User: The target is an Nlp family transcriptional regulator from Hyphomicrobiales.

Target sequence: MHEADILAAVRKSDFRFLPAIAQRYGVTDVALRASFKRPQLRAEKAISKALKIPLHILWPERWSPTGERLVRRGRTAKRAA

Starting antibody Fv, numbered sequentially along each chain: VH: QVQLVQSGAEVKKPGSSVKVSCKASGYNFRYSTIEWVRQAPGQGLEWMGIIVPIYGKTDYNQRFKGRVTITADESTSTAYMELSSLRSEDTAVYYCARMYLIADEYESLWGQGTLVTVSS VL: DIVMTQTPLSLSVTPGQPASISCRSSQSLLDLYGGSFLHWYLQKPGQSPQLLIYEVSNRASGVPDRFSGSGSGTDFTLKISRVEAEDVGVYYCMQSLQFPLTFGQGTKLEIK

The two are predicted to dock like this:
């Protein structure tokens, strides 16, 4: 889904605003905003749960229809070795 | 009330086609994923394919070799499964089902099933 | 395709006794982030299948705590601590890691 459509769904939801989702699911408002631009596993799950919209609908490039995570953390994990 | 209601039982001849409908109600069809699973009499479950209506994306079990076509109509909140070139071994109960991941939960909703009998 | 193999294919259990069903996949069901895509369904006589356990060990809504799932990788187990008459039916494991989704052959549970 496009970022604008996700934000519209938030405003139409019982939460109405990102800070309410952040408080309910124990994620930061910064992580929720970041999730629109880059992979943020916990924030994505929080938005999906808040909106009752499946992860693969919200982010089809990040989640398969079976719930498989399609994106990895960057190559920084390799450099930590 | 959230439910999937399928079309009625059908009797078909070999070589013909069948199209089973699956009407969704009580939730937003646009955000659905609809899967089709069949079960031959006395046999196990066999997955046939999936549609993601909002993106028009389908995936099929290659065992059916293009005999299966899954479609969706958002205006009527209905998914369809069409199986062509029917054989006697296609006699089964056909289910539509909704499965998708919602934040550490796995929702499951199944239609009542549609018996398709293929006989001469 | 990922092949799912269940054992036993049939189980006859005295009420109040435990039951255990094994499921083995032909390849690992773990994803890159440690998620496990193994689920258990129960099909009671004359009914559509219903979700029992998702992602190895999580009980679906309304499922009694006598049902538990365990395992990892390629080996998974469904346990019923005390079988009741309402537990009769066919139990299927199913993988959702990759298409096509595949089920085990089913395990028919009956009461003695």

Expert: All structures and binding outcomes here are computed predictions, not experimental measurements.

User: What does heavy-chain Y100W do?

Expert: It is predicted to be tolerated, and the starting design remains the incumbent. In CDR-H3, tyrosine rests against target P54 and H56, whereas tryptophan only grazes H56. A new hydrogen bond from heavy-chain Y106 to the target T66 backbone may compensate.

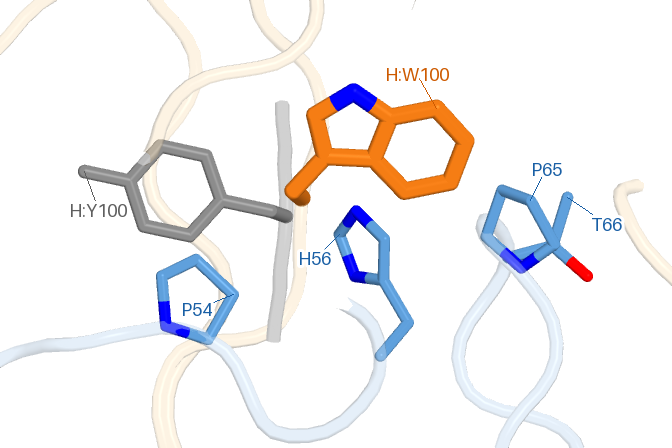
Heavy-chain Y100W, with the old side chain gray, the new one orange, and target P54, H56, P65 and T66 blue. Each close-up shows one of several predicted models, with close polar atoms joined by dashes; a bond that most other predictions lack is treated as absent in the text.

User: How about heavy-chain A103W with D104Q?

Expert: This candidate ranks lower. In the incumbent's CDR-H3, A103 lies against target helix residues K45 and K49, and D104 brushes K45. Tryptophan may be too bulky here, but the candidate has no reliable pose, and either replacement could be responsible.

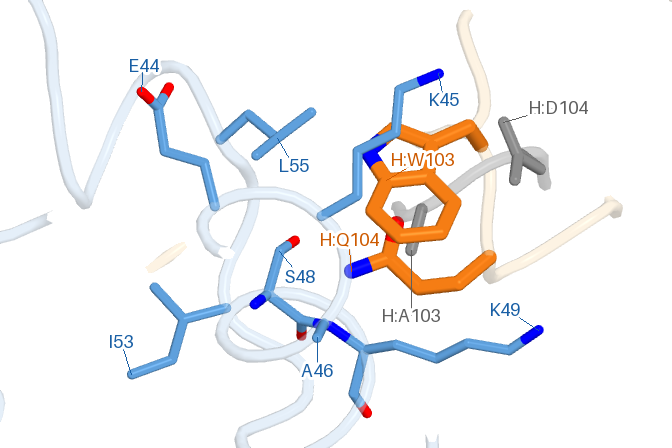
Heavy-chain A103W and D104Q, overlaid on the incumbent's pose, with target K45, S48 and K49.

User: And heavy-chain I54V?

Expert: It is predicted to be severely damaging. This CDR-H2 isoleucine contacts target I57, and with valine the antibody cannot be placed confidently. That hydrophobic contact may need isoleucine's extra reach.

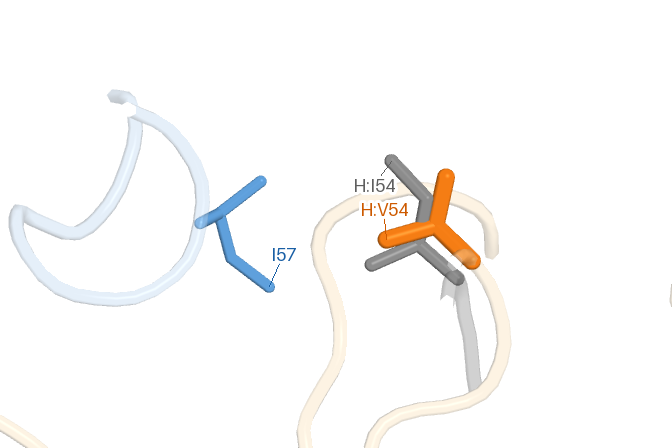
Heavy-chain I54V with target I57.

User: What happens with light-chain F37Y plus S96F?

Expert: The ranking holds about level, so the incumbent stays. In CDR-L1, Y37 keeps contact with target E68 but loses G67. In CDR-L3, F96 touches target T66 and hydrogen-bonds to it through its own backbone, as serine does. Gains elsewhere, including a backbone hydrogen bond between heavy-chain L101 and target L55, bring no net benefit.

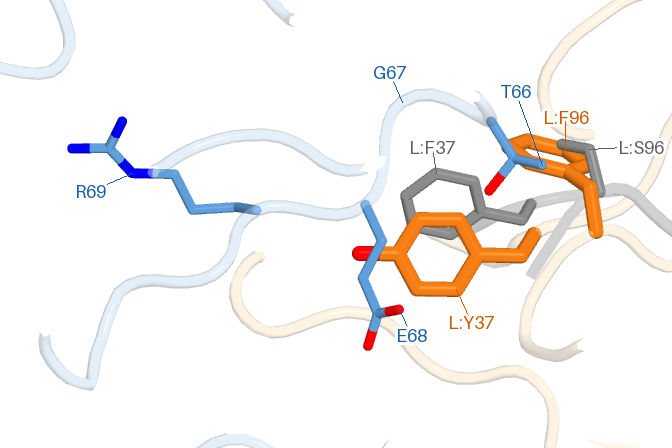
Light-chain F37Y and S96F with target T66, G67, E68 and R69.

User: What about light-chain F37W alone?

Expert: It is predicted to be tolerated, without displacing the incumbent. Tryptophan covers target G67 and E68 just as phenylalanine does, suggesting that the smaller ring suffices.

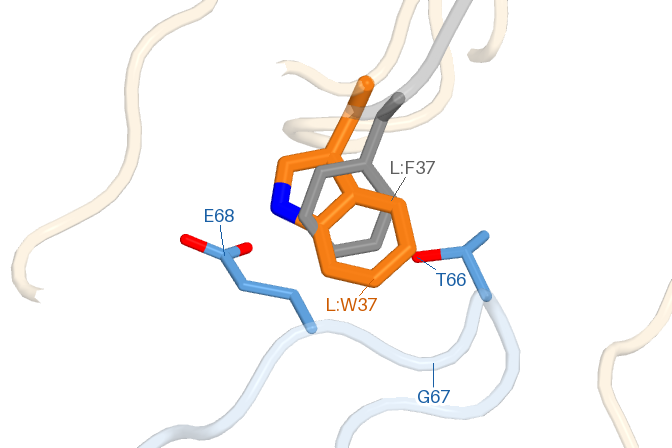
Light-chain F37W with target T66, G67 and E68.

User: How does light-chain L97K fare?

Expert: It ranks higher and becomes the incumbent. The CDR-L3 leucine scarcely reaches target T66 and E68, while lysine forms a salt bridge with E68. That charge pairing probably outweighs the hydrogen bonds that light-chain Y33 loses to the backbone of target V71 and R72. Y33 also gains contact with target L41, and light-chain L32 with target R69.

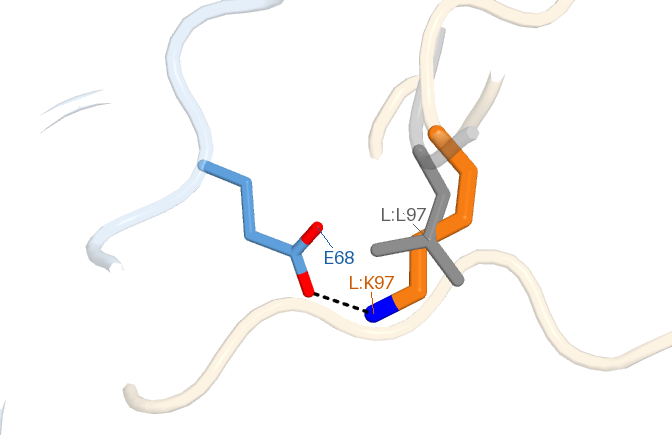
Light-chain L97K with target E68.

User: What follows from heavy-chain Y55P and Y100R together?

Expert: The modelled interface deteriorates sharply, leaving no dependable pose. In the incumbent, CDR-H2 Y55 hydrogen-bonds to the backbone of target M1 and I57 and nestles against I57 and P60. Proline cannot supply those bonds, and arginine puts a charge where heavy-chain Y100 meets target P54 and H56. Either could explain the drop.

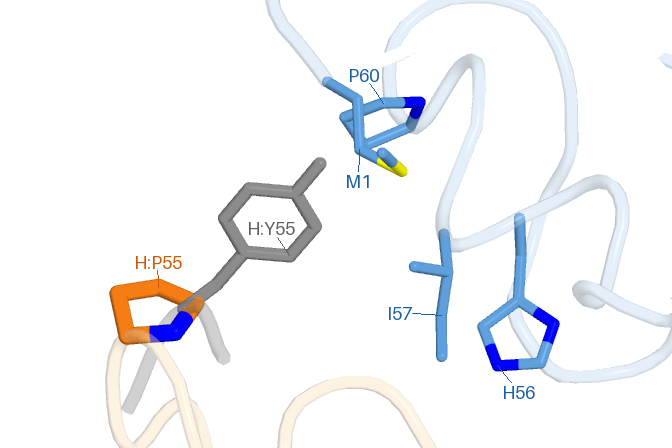
Heavy-chain Y55P, overlaid on the incumbent's pose, with target M1, H56, I57 and P60.

User: And heavy-chain Y55R with light-chain F99R?

Expert: This pair ranks far lower. It removes both the hydrogen-bonding tyrosine and the CDR-L3 ring lying against target P65 and T66. Charged, flexible arginines may suit these surfaces poorly, though their contacts are uncertain and their effects cannot be separated.

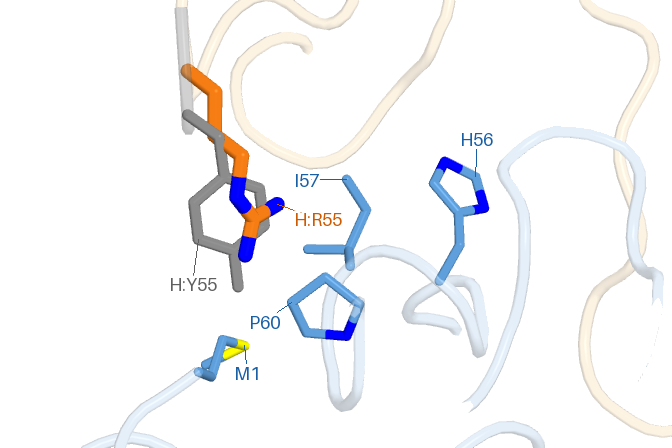
Heavy-chain Y55R with target M1, H56, I57 and P60.

User: What does light-chain D31S do?

Expert: The replacement is predicted to be neutral and is not kept. Neither side chain at this CDR-L1 position touches the target consistently, which may be why.

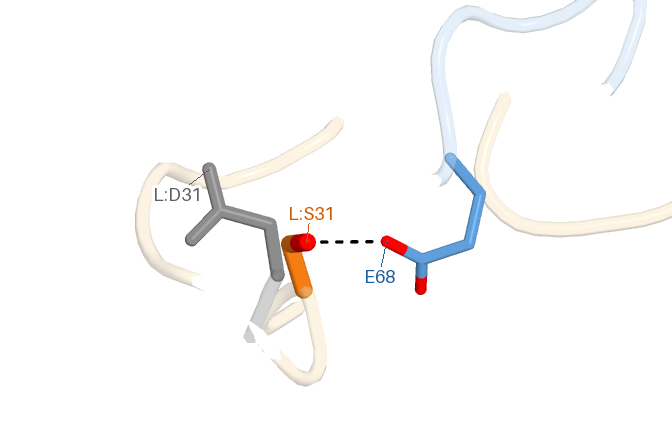
Light-chain D31S with target E68.

User: How about heavy-chain T33N?

Expert: It ranks alongside the incumbent, which stays. The CDR-H1 threonine hydrogen-bonds to target H56, while asparagine makes only glancing contact, so that bond appears dispensable.

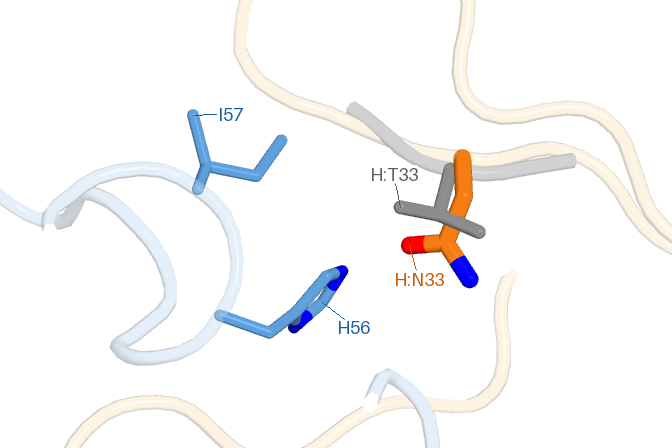
Heavy-chain T33N with target H56 and I57.

User: What happens with heavy-chain Y31V plus Y55Q?

Expert: Together they are predicted to be highly damaging, with no trustworthy pose. CDR-H1 loses the ring that meets target M1 and I53, and CDR-H2 the ring against target I57 and P60. Glutamine can still hydrogen-bond, so lost aromatic packing is a plausible cause, but neither replacement is isolated.

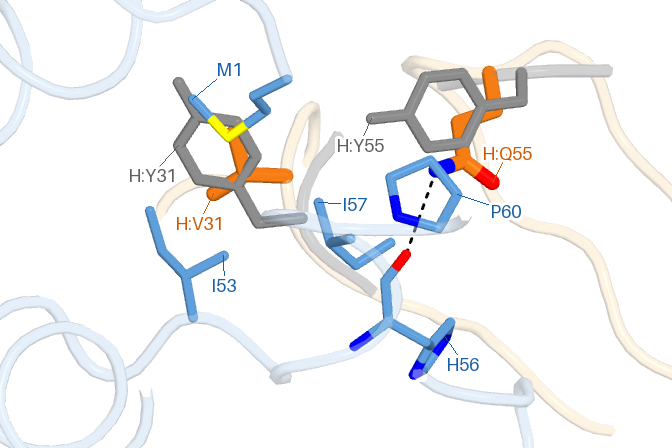
Heavy-chain Y31V and Y55Q with target M1, I53, I57 and P60.

User: And heavy-chain D104N?

Expert: It is predicted to be tolerated, and the incumbent is unchanged. The aspartate's salt bridge with target K49 gives way to asparagine touching and hydrogen-bonding to target K45. Heavy-chain E105 takes over the bridge to K49, which may balance the exchange.

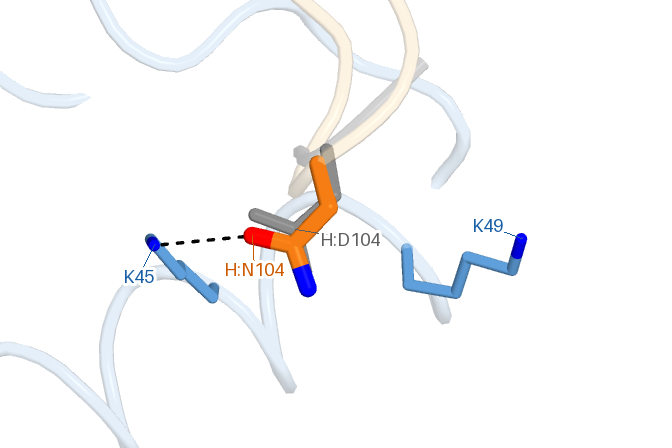
Heavy-chain D104N with target K45 and K49.

User: How does heavy-chain S32W fare?

Expert: The candidate ranks lower. This CDR-H1 serine only skims target I57. There may be no room for tryptophan, although the pose is too uncertain to show a clash.

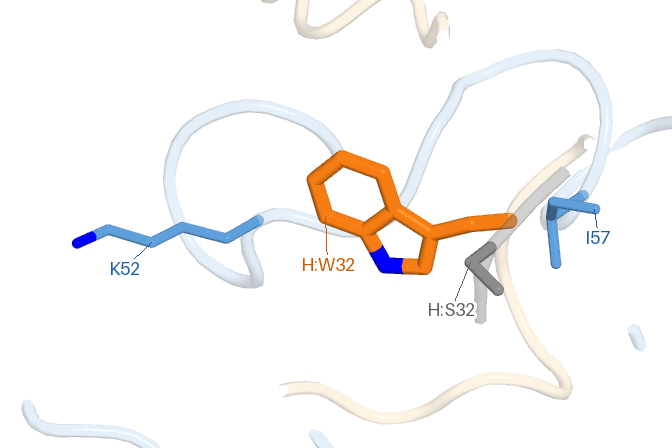
Heavy-chain S32W with target K52 and I57.

User: What about heavy-chain Y31F with light-chain S96T?

Expert: The pair is predicted to be advantageous, and both join light-chain K97 in the incumbent. Heavy-chain F31 retains contact with target M1 and I53, hydrophobic partners that seem not to need a hydroxyl. Light-chain T96 keeps its backbone hydrogen bond to target T66 and adds packing there, perhaps through its extra methyl. Neither can be credited alone.

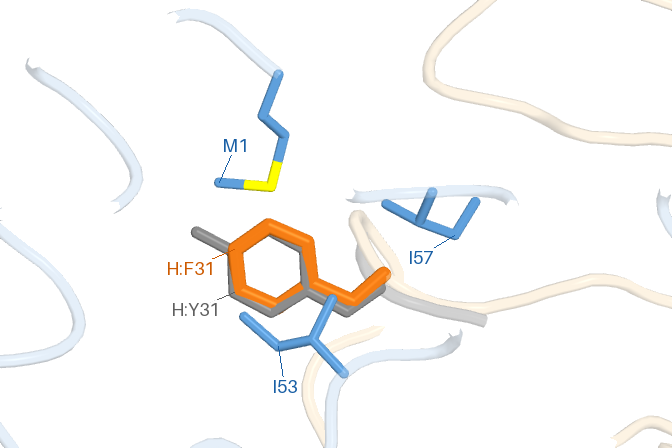
Heavy-chain Y31F with target M1, I53 and I57.

User: What does heavy-chain L101Y do?

Expert: The modelled interface improves, making this the incumbent. The CDR-H3 leucine touches only target G67, while tyrosine spans T66 and G67, plausibly because a flat ring fits over the backbone that glycine leaves exposed. Heavy-chain I102 gains contact with target I53, and heavy-chain D104 shifts its salt bridge from target K49 to K45. Light-chain L32 and Y33 lose target R69 and L41, respectively.

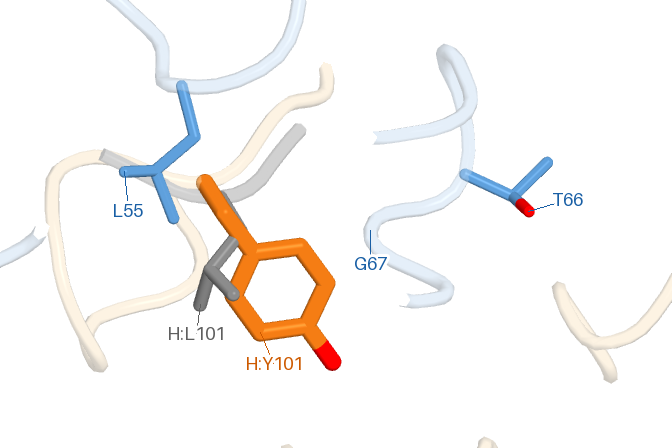
Heavy-chain L101Y with target L55, T66 and G67.

User: And heavy-chain Y101G?

Expert: It is predicted to be damaging, so tyrosine stays. Glycine gives up target T66 and G67 and hardly reaches P54. Heavy-chain Y100 and I102 also lose target H56 and I53, respectively, suggesting that the ring helps position its neighbours.

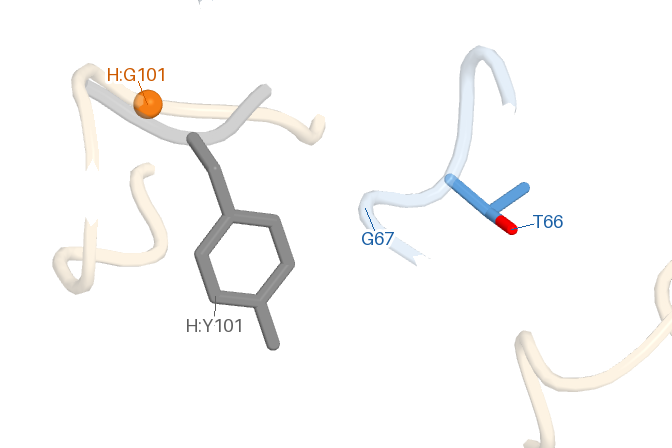
Heavy-chain Y101G with target T66 and G67.

User: Which design is best overall, and what does this target want from a binder?

Expert: The best combines heavy-chain Y31F and L101Y with light-chain S96T and L97K. It ranks far higher than the start, and its interface is predicted with moderate confidence.

Final sequence: VH: QVQLVQSGAEVKKPGSSVKVSCKASGYNFRFSTIEWVRQAPGQGLEWMGIIVPIYGKTDYNQRFKGRVTITADESTSTAYMELSSLRSEDTAVYYCARMYYIADEYESLWGQGTLVTVSS VL: DIVMTQTPLSLSVTPGQPASISCRSSQSLLDLYGGSFLHWYLQKPGQSPQLLIYEVSNRASGVPDRFSGSGSGTDFTLKISRVEAEDVGVYYCMQTKQFPLTFGQGTKLEIK

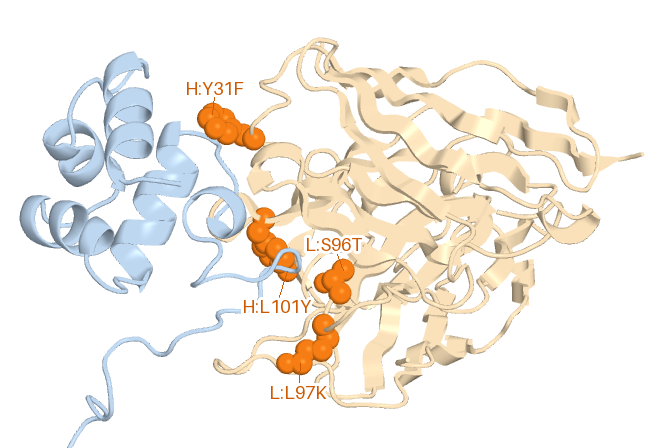
The whole final complex, with the target pale blue, the binder pale orange, and side chains that differ from the start as orange spheres.

The predictions favor hydrophobic and aromatic side chains over target M1, I53, P54, H56, I57 and P60. On the heavy chain, that means a ring at 31, isoleucine at 54, tyrosine or tryptophan at 100, and tyrosine at 55 for its hydrogen bonds to the target backbone, though the evidence at 31 and 55 comes only from paired replacements.

Along target T66 to E68, they favor heavy-chain Y101, a positive charge at light-chain 97, a backbone hydrogen bond plus packing from light-chain 96, and probably rings at light-chain 37 and 99. Acidic heavy-chain D104 and E105 complement target K45 and K49, although asparagine is tolerated at 104.

They disfavor shortening heavy-chain I54, glycine at heavy-chain 101, bulk at heavy-chain 32 and possibly 103, and combinations that strip aromatic rings from the interface.